# Nanobody variants against a ChsH2 OB-fold protein

The target is a ChsH2 C-terminal OB-fold domain-containing protein from Pseudomonadota.

Target sequence: MTEPVESPLAIYRRHLGRGELAYQYDPVSGRAVFYPRVAEAGRSGLEWRISRGLGSVYATTAIGTRDGGEYNVALIDLDEGFRMMSRVEGLPANEVRIGTRVQVRMRASESDGVLPVFDPVAG

Starting nanobody, numbered sequentially along the chain: QVQLQESGGGLVQPGGSLRLSCAASGDADSVQFVGWYRQSPGKQRELVATIDFLGVTNHVYSVKGRFTISRENAKNAWYLQMNSLKPEDTGVYYCHALLSDSSESWGQGTQVTVSS

Here is the predicted structure of the unmutated complex.
Amino acid sequence: MTEPVESPLAIYRRHLGRGELAYQYDPVSGRAVFYPRVAEAGRSGLEWRISRGLGSVYATTAIGTRDGGEYNVALIDLDEGFRMMSRVEGLPANEVRIGTRVQVRMRASESDGVLPVFDPVAG
Amino acid sequence: QVQLQESGGGLVQPGGSLRLSCAASGDADSVQFVGWYRQSPGKQRELVATIDFLGVTNHVYSVKGRFTISRENAKNAWYLQMNSLKPEDTGVYYCHALLSDSSESWGQGTQVTVSS
């Protein structure tokens, strides 16, 4: 029995809830695709896959908070060949450097649900 | 390819408001997230706000509570609502997109001038 078609965003969020960072793969081009929105469900030729969650910081910016602290917004290059926006935690924001090796972790947020964030790992 | 076009800049008095728009054309379905950046006179381009495909936003502290990034539902447009403008907000504002193939696109910029 076939299940109802889920939107790409619903699929992505379901995987986040399972502790998994899902992405899409295009077997024609051989490239990973990180799907940013609800697009045509079942776009021809794209396959869902689960990232191992390992990557490197491509770009980072420290953002000050009301309390005088900082967090970062980072672009992470995942080893599977896709890039995403996230945060690196477990380091002071100003110590997050381009090239820092990271591993994904799921964090619950009251306002945004389960989100992927990244922790530094030994290289 | 994706082209980004900013609009909505202008001259405004301190305390005023502007709404910047960023319209994407071409393969706009591939836009993963959008950021607004600004470049003030004599300074480097700096991040202002971001929004991703989950609707998660980030605003730098200097604009938090005054600026709000948003997007048109399932559309090719993003906005930066700027309230309580200050002379320090003067600069060229750029729209930036990360695409699904990891490439980036930038708009040409729109001038915002807050006269003191």

None of these binders has been made or assayed, and all structures and binding effects are computed predictions.

## The target helix and nearby loops

The first variant is F53V+L54E, in CDR2. Binder Phe53 rests against target Leu9, Tyr12, Phe34 and Pro36, and Leu54 against target Leu9, Tyr12 and Arg13. The predicted binding verdict is strongly unfavorable, so the starting design stays. The variant cannot be placed reliably on the target. Shrinking one hydrophobic side chain and charging its neighbor probably spoils the fit to this largely nonpolar patch, although the two effects cannot be separated.

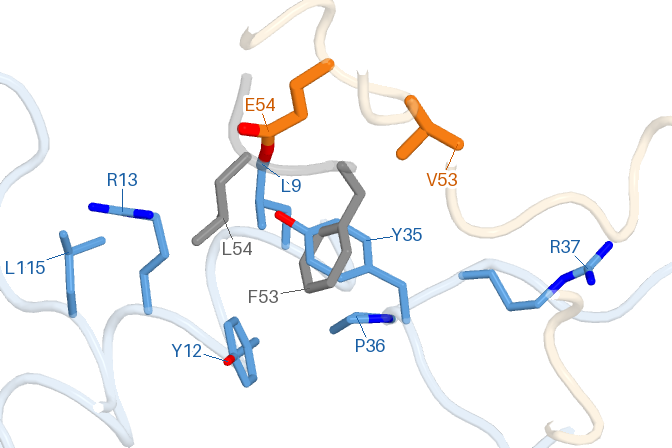
F53V+L54E near target Leu9, Tyr12, Arg13 and Pro36, with old side chains in gray, new ones in orange and target residues in blue. These views use one predicted model apiece and draw its polar contacts as dashes; a bond that most other predictions lack is treated as absent in the text.

D101L replaces a CDR3 aspartate that only grazes target Arg31. When binding is modelled, the result is a loss relative to the best design so far. Leu101 lies against that arginine and makes a backbone hydrogen bond to it, so the contacts do not explain the loss. Removing a negative charge near an arginine may contribute.

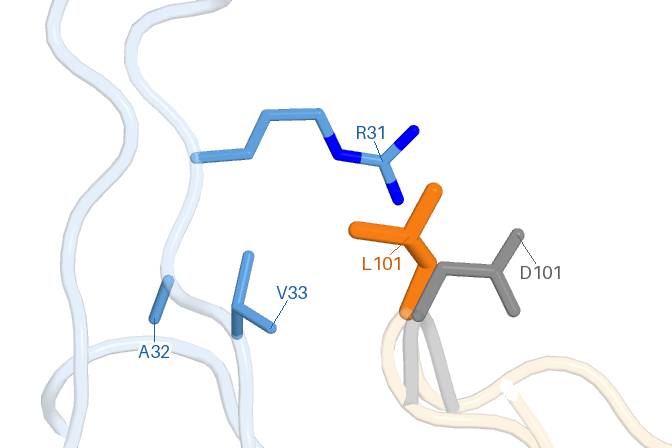
D101L beside target Arg31, Ala32 and Val33.

S30L+D52E changes CDR1 Ser30, at the fringe of target Arg37, and CDR2 Asp52, which touches target Met85. Predicted affinity after these mutations is reduced. Leu30 only brushes target Tyr35 and Arg37, and Glu52 finds no lasting partner. Binder Leu47 also leaves target Thr61, and binder Glu104 loses its hydrogen bond to target Tyr58. The pair may shift how the binder sits.

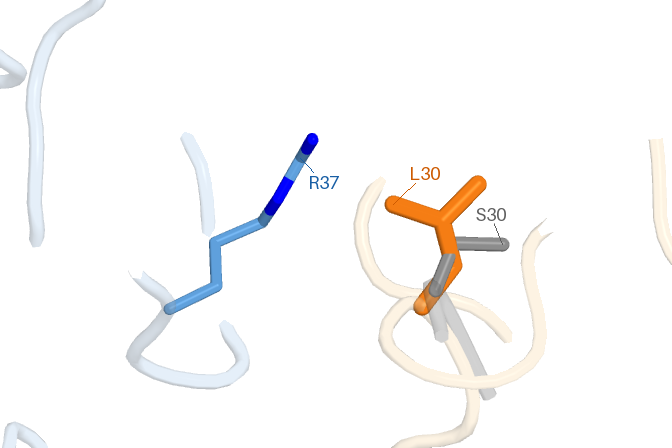
S30L beside target Arg37.

V56E alters a CDR2 valine lying against target Asp112 and Leu115. The computed outcome is a less stable complex. Glu56 hardly reaches either residue, and a carboxylate is probably a poor neighbor for both an aspartate and a leucine.

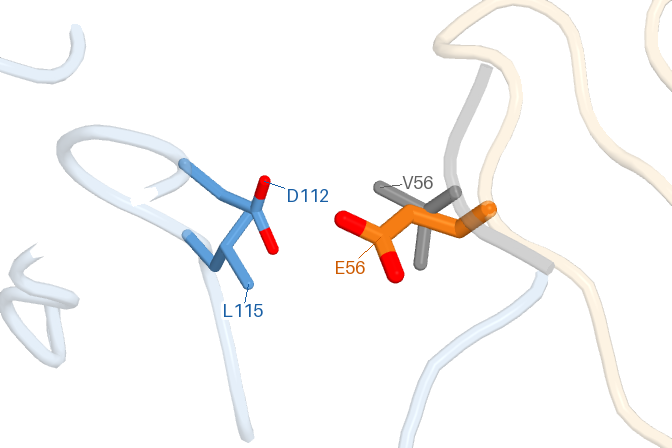
V56E beside target Asp112 and Leu115.

## The strand surface and its borders

F33T+S102R changes CDR1 Phe33, which contacts target Leu75 and Met85, and CDR3 Ser102, which hydrogen-bonds with target Arg83. The change seems to help predicted binding, and both mutations enter the best design so far. Thr33 touches only Met85, and binder Asp52 loses its contact with that methionine. Arg102 keeps a backbone hydrogen bond to target Arg83 and lies along Phe82 and Arg83. Its added packing may outweigh the closeness of like charges, but neither mutation is tried alone.

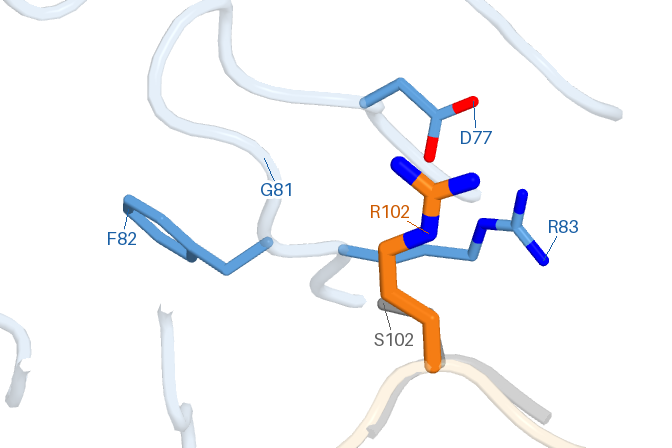
S102R among target Asp77, Gly81, Phe82 and Arg83.

The binder is next altered by F53V+V56R. Phe53 now contacts target Tyr35 as well as Leu9, Tyr12, Phe34 and Pro36, while Val56 still meets target Asp112 and Leu115. The modelled grip on the target loosens. Val53 retains only a faint contact with Leu9, and binder Gln32 separates from target Tyr35. Arg56 touches Leu115 but brings its positive charge close to target Arg87. Lost aromatic packing and repulsion could both contribute.

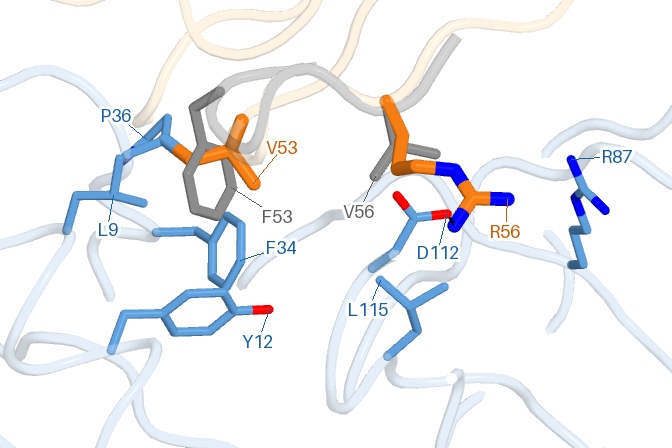
F53V+V56R with target Leu9, Tyr12, Phe34, Pro36, Arg87, Asp112 and Leu115.

V31E+S100V involves CDR1 Val31, which skims target Tyr35, and CDR3 Ser100, which hydrogen-bonds to target Arg37 and pairs backbone to backbone with target Phe34. The predicted verdict is strongly unfavorable. Glu31 remains peripheral, and Val100 touches Tyr35 but makes neither of the serine's bonds. Binder Leu47 gains contact with target Val73, but binder Asp27, Asn58 and Tyr61 lose their links to target Arg37, Tyr71 and Gly64, respectively. Losing the polar attachment at position 100 is a plausible cause, though V31E may share the blame.

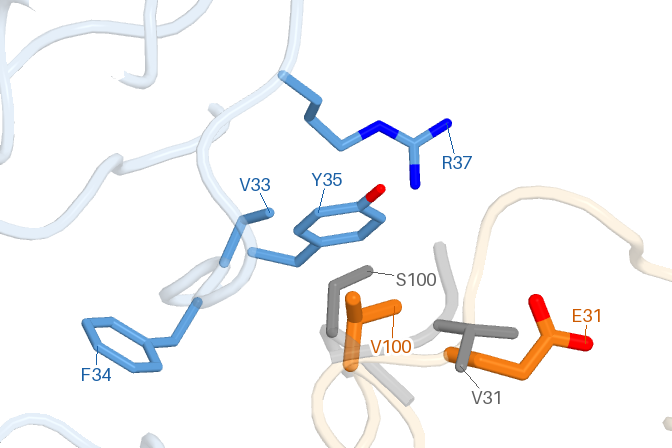
V31E+S100V near target Val33, Phe34, Tyr35 and Arg37.

N58E+E104Y changes CDR2 Asn58, which hydrogen-bonds to target Tyr71 and Arg87 and touches Val73, and CDR3 Glu104, which here only grazes target Tyr58 and Arg83. The computed result is a large loss of binding relative to the best design so far. Glu58 keeps the Tyr71 and Val73 contacts and forms a salt bridge with Arg87, while Tyr104 stays marginal. These contacts do not account for the loss, and a new salt bridge evidently does not guarantee a better prediction.

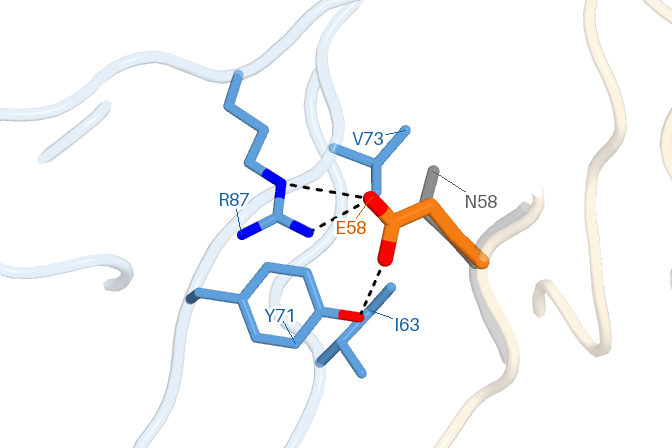
N58E among target Ile63, Tyr71, Val73 and Arg87.

D29L+L98M replaces CDR1 Asp29, in faint contact with target Tyr35, and CDR3 Leu98, which leans on target Arg83. Predicted affinity is reduced. Leu29 is as peripheral as the aspartate, while Met98 reaches target Leu75 as well as Arg83. The contacts offer no clear cause, although an exposed leucine or a more flexible side chain at 98 could carry a cost.

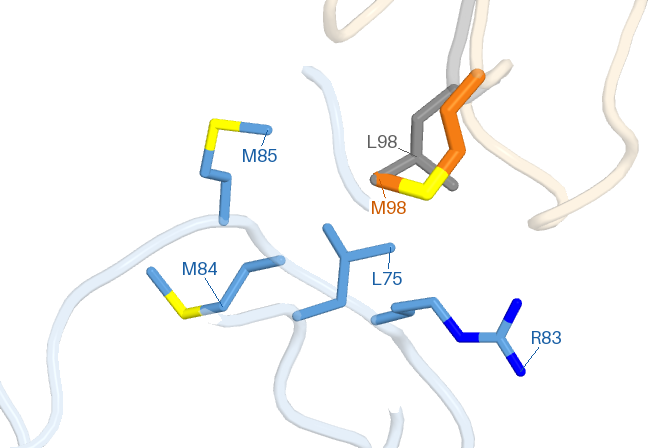
L98M near target Leu75, Arg83, Met84 and Met85.

## The rim of the interface

V56D returns to the binder valine beside target Asp112 and Leu115. The mutation is predicted to destabilize the complex greatly. Asp56 loses the valine's packing and places its charge close to Asp112. Together with the glutamate and arginine variants, this suggests that a site flanked by target Asp112 and Arg87 suits an uncharged side chain.

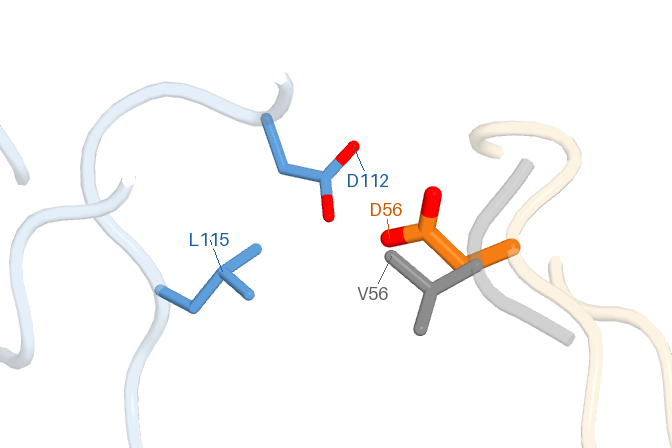
V56D beside target Asp112 and Leu115.

D27E lengthens a CDR1 aspartate that forms a salt bridge with target Arg37 and sits near target Glu40. The change seems to do nothing to predicted binding and is not kept. Glu27 has no persistent contact with the target. The salt bridge may be worth little, or its loss may be offset by relief from the repulsion with Glu40.

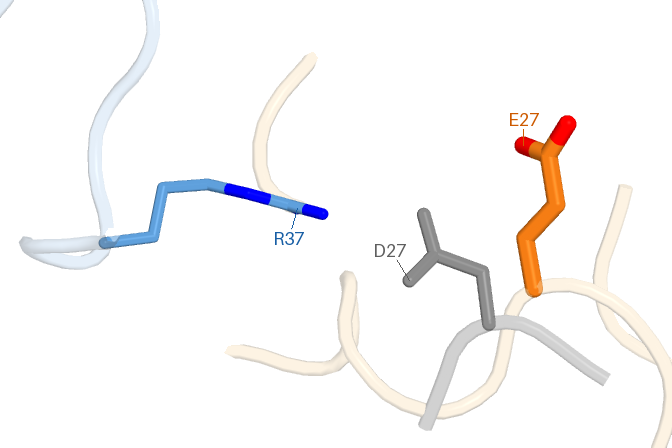
D27E beside target Arg37.

L54P alters the CDR2 leucine that now lies against target Tyr12 and Arg13. The binder's computed grip is loosened. Pro54 touches target Leu9 and Tyr12 and makes a backbone hydrogen bond to Arg13, but binder Asp27, Leu47 and Asn58 lose their links to target Arg37, Thr61 and Tyr71, respectively. Proline's constrained backbone may reshape the loop at the expense of these distant contacts.

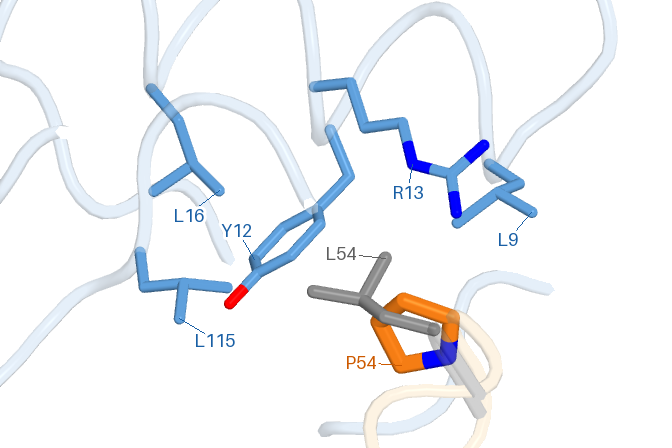
L54P near target Leu9, Tyr12, Arg13, Leu16 and Leu115.

L98Q puts a polar amide in place of the CDR3 leucine against target Arg83. The modelled binding verdict is unfavorable. Gln98 touches target Leu75 and Arg83, and binder Leu54 gains a backbone hydrogen bond to target Arg13. However, binder Ser100 loses its backbone pairing with target Phe34, and binder Leu47 and Tyr61 leave target Thr61 and Gly64. Like methionine, glutamine reaches farther without a predicted benefit, so leucine's branched shape may seat CDR3 better.

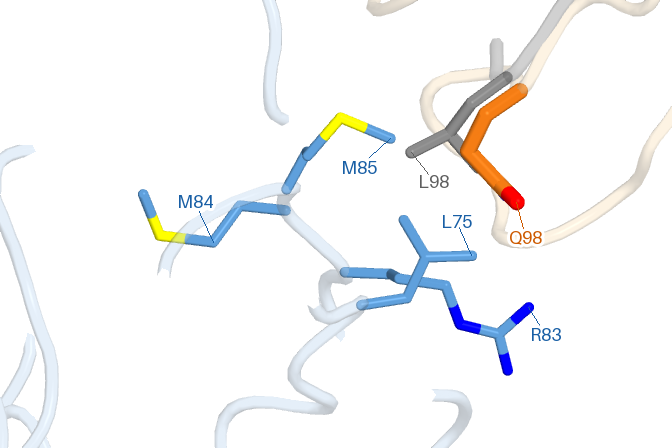
L98Q near target Leu75, Arg83, Met84 and Met85.

S30D changes the CDR1 serine that brushes target Tyr35 and Arg37. Predicted binding is about level with the best design so far, which is retained. Asp30 forms a salt bridge with Arg37 while binder Asp27 loses its own, so the arginine appears simply to exchange partners.

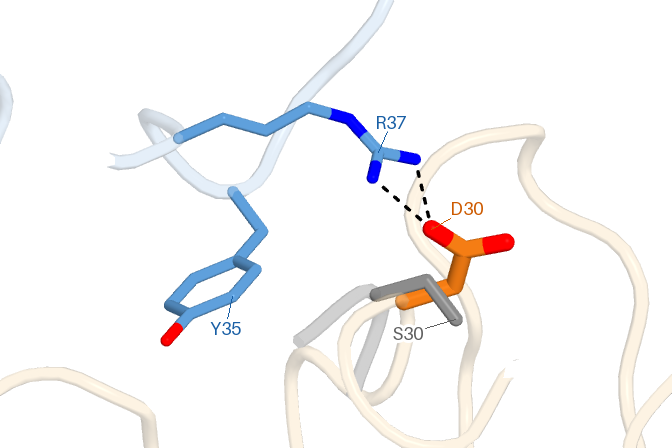
S30D beside target Tyr35 and Arg37.

## Around target Phe34, Arg37 and Arg83

F53W enlarges the CDR2 ring that sits among target Leu9, Tyr12, Phe34, Tyr35 and Pro36. Predicted affinity is improved, and the mutation is carried forward. Trp53 touches the same residues, and binder Asp29 gains a backbone hydrogen bond to target Tyr35. Binder Asp27, Leu54 and Val56 lose contacts with target Arg37, Tyr12 and Leu115, respectively. The broader indole probably fills this pocket more fully, consistent with the losses in both variants containing Val53.

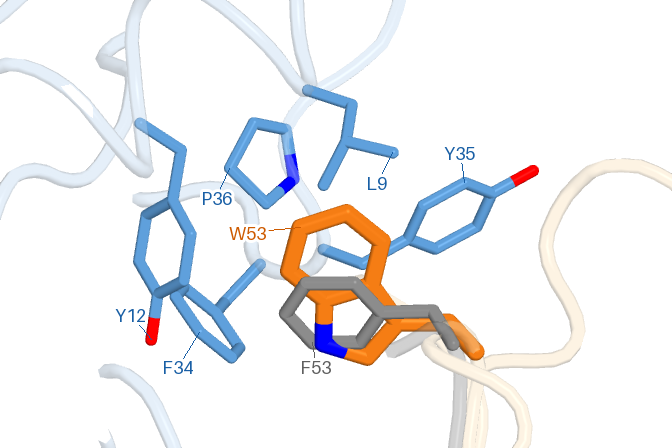
F53W among target Leu9, Tyr12, Phe34, Tyr35 and Pro36.

S100D replaces the CDR3 serine bonded to target Arg37 and the backbone of target Phe34. The computed outcome is a more stable complex, and Asp100 joins the best design so far. It preserves the backbone pairing, rests against target Val33 and Arg37, and forms a salt bridge with that arginine. The bridge from binder Asp27 to Arg37 also returns. Unlike S30D, this mutation appears to add a charge pair without displacing another.

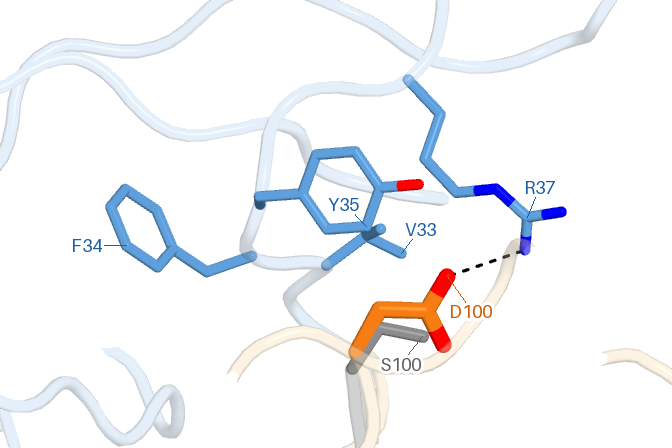
S100D with target Val33, Phe34, Tyr35 and Arg37.

T50I+E104M changes CDR2 Thr50, which touches target Met85, and CDR3 Glu104, which now hydrogen-bonds to target Tyr58 and forms a salt bridge with Arg83. The pair seems to help predicted binding, and both mutations are kept. Ile50 stays against Met85, which binder Asp52 and Val56 now also contact. Met104 gives up the polar bonds and lies against Tyr58. Better nonpolar packing is a likely reason, though the gain cannot be assigned to either mutation.

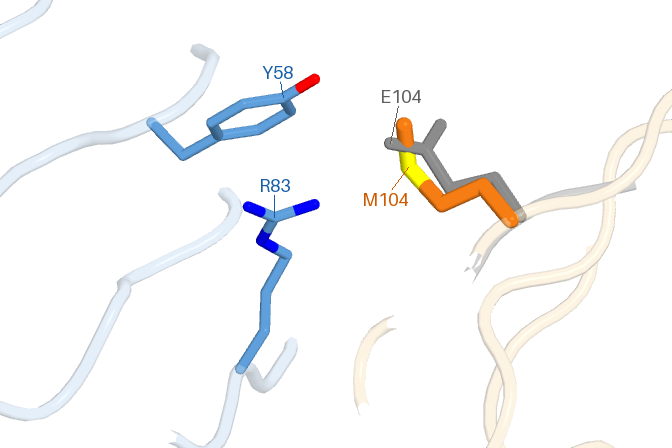
E104M beside target Tyr58 and Arg83.

Q32R+D100Y alters CDR1 Gln32, which hydrogen-bonds to the backbones of target Phe34 and Arg83 and touches Phe34 and Tyr35. It also replaces binder Asp100, with its contacts to target Val33, Phe34 and Arg37. The predicted grip is greatly loosened, and the variant is dropped. No dependable binding arrangement emerges. Two bulky replacements may crowd this region, while adding a positive charge and removing a negative one near target arginines.

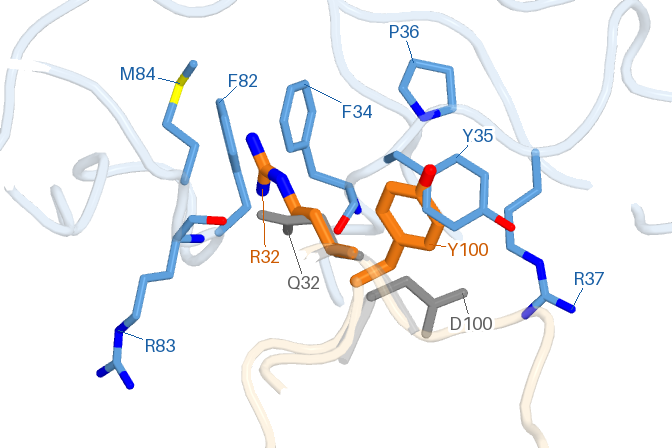
Q32R+D100Y laid onto the earlier design's pose, near target Phe34, Tyr35, Pro36, Arg37 and Arg83.

## What the predictions favor

The best design overall carries F33T+T50I+F53W+S100D+S102R+E104M. Its predicted binding is far better than that of the starting nanobody, and its interface is modelled with confidence.

Final sequence: QVQLQESGGGLVQPGGSLRLSCAASGDADSVQTVGWYRQSPGKQRELVAIIDWLGVTNHVYSVKGRFTISRENAKNAWYLQMNSLKPEDTGVYYCHALLDDRSMSWGQGTQVTVSS

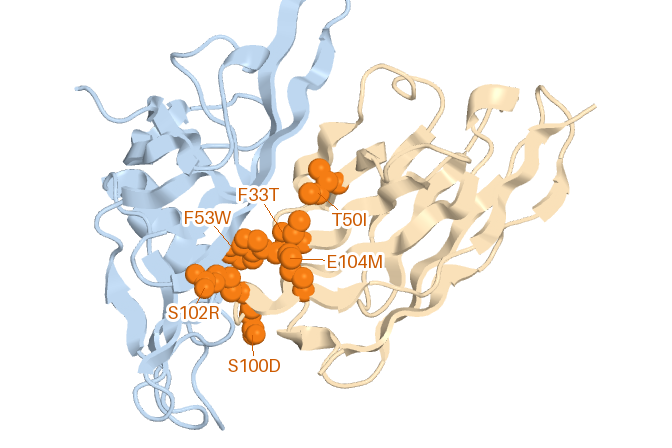
The final complex, with the target in pale blue, the binder in pale orange and the side chains that differ from the start as orange spheres.

The clearest preferences come from single mutations. The predictions favor a large aromatic side chain at binder position 53, between the target's Leu9/Tyr12 helix and its Phe34–Pro36 loop. They also favor aspartate at 100, pairing with target Arg37 while its backbone bonds to Phe34. Leucine is preferred at 54 and 98, and valine at 56.

Binder Gln32 and Asn58 supply hydrogen bonds throughout the retained designs, and framework Leu47 and Tyr61 cover target Thr61, Gly64 and Thr65. Thr33 with Arg102 is favored as a pair, the arginine lying along target Phe82 and Arg83. So is Ile50 with Met104, against target Met85 and Tyr58.

The predictions argue against charge at binder position 56, especially aspartate, and against proline at 54, glutamine at 98 and leucine at 101. Variants that shrink 53 or put valine or tyrosine at 100 also fare poorly, although each carries a second mutation. Rearranging acidic side chains at 27 and 30 brings no predicted gain, and an added contact is of little use if the binder loses its hold elsewhere.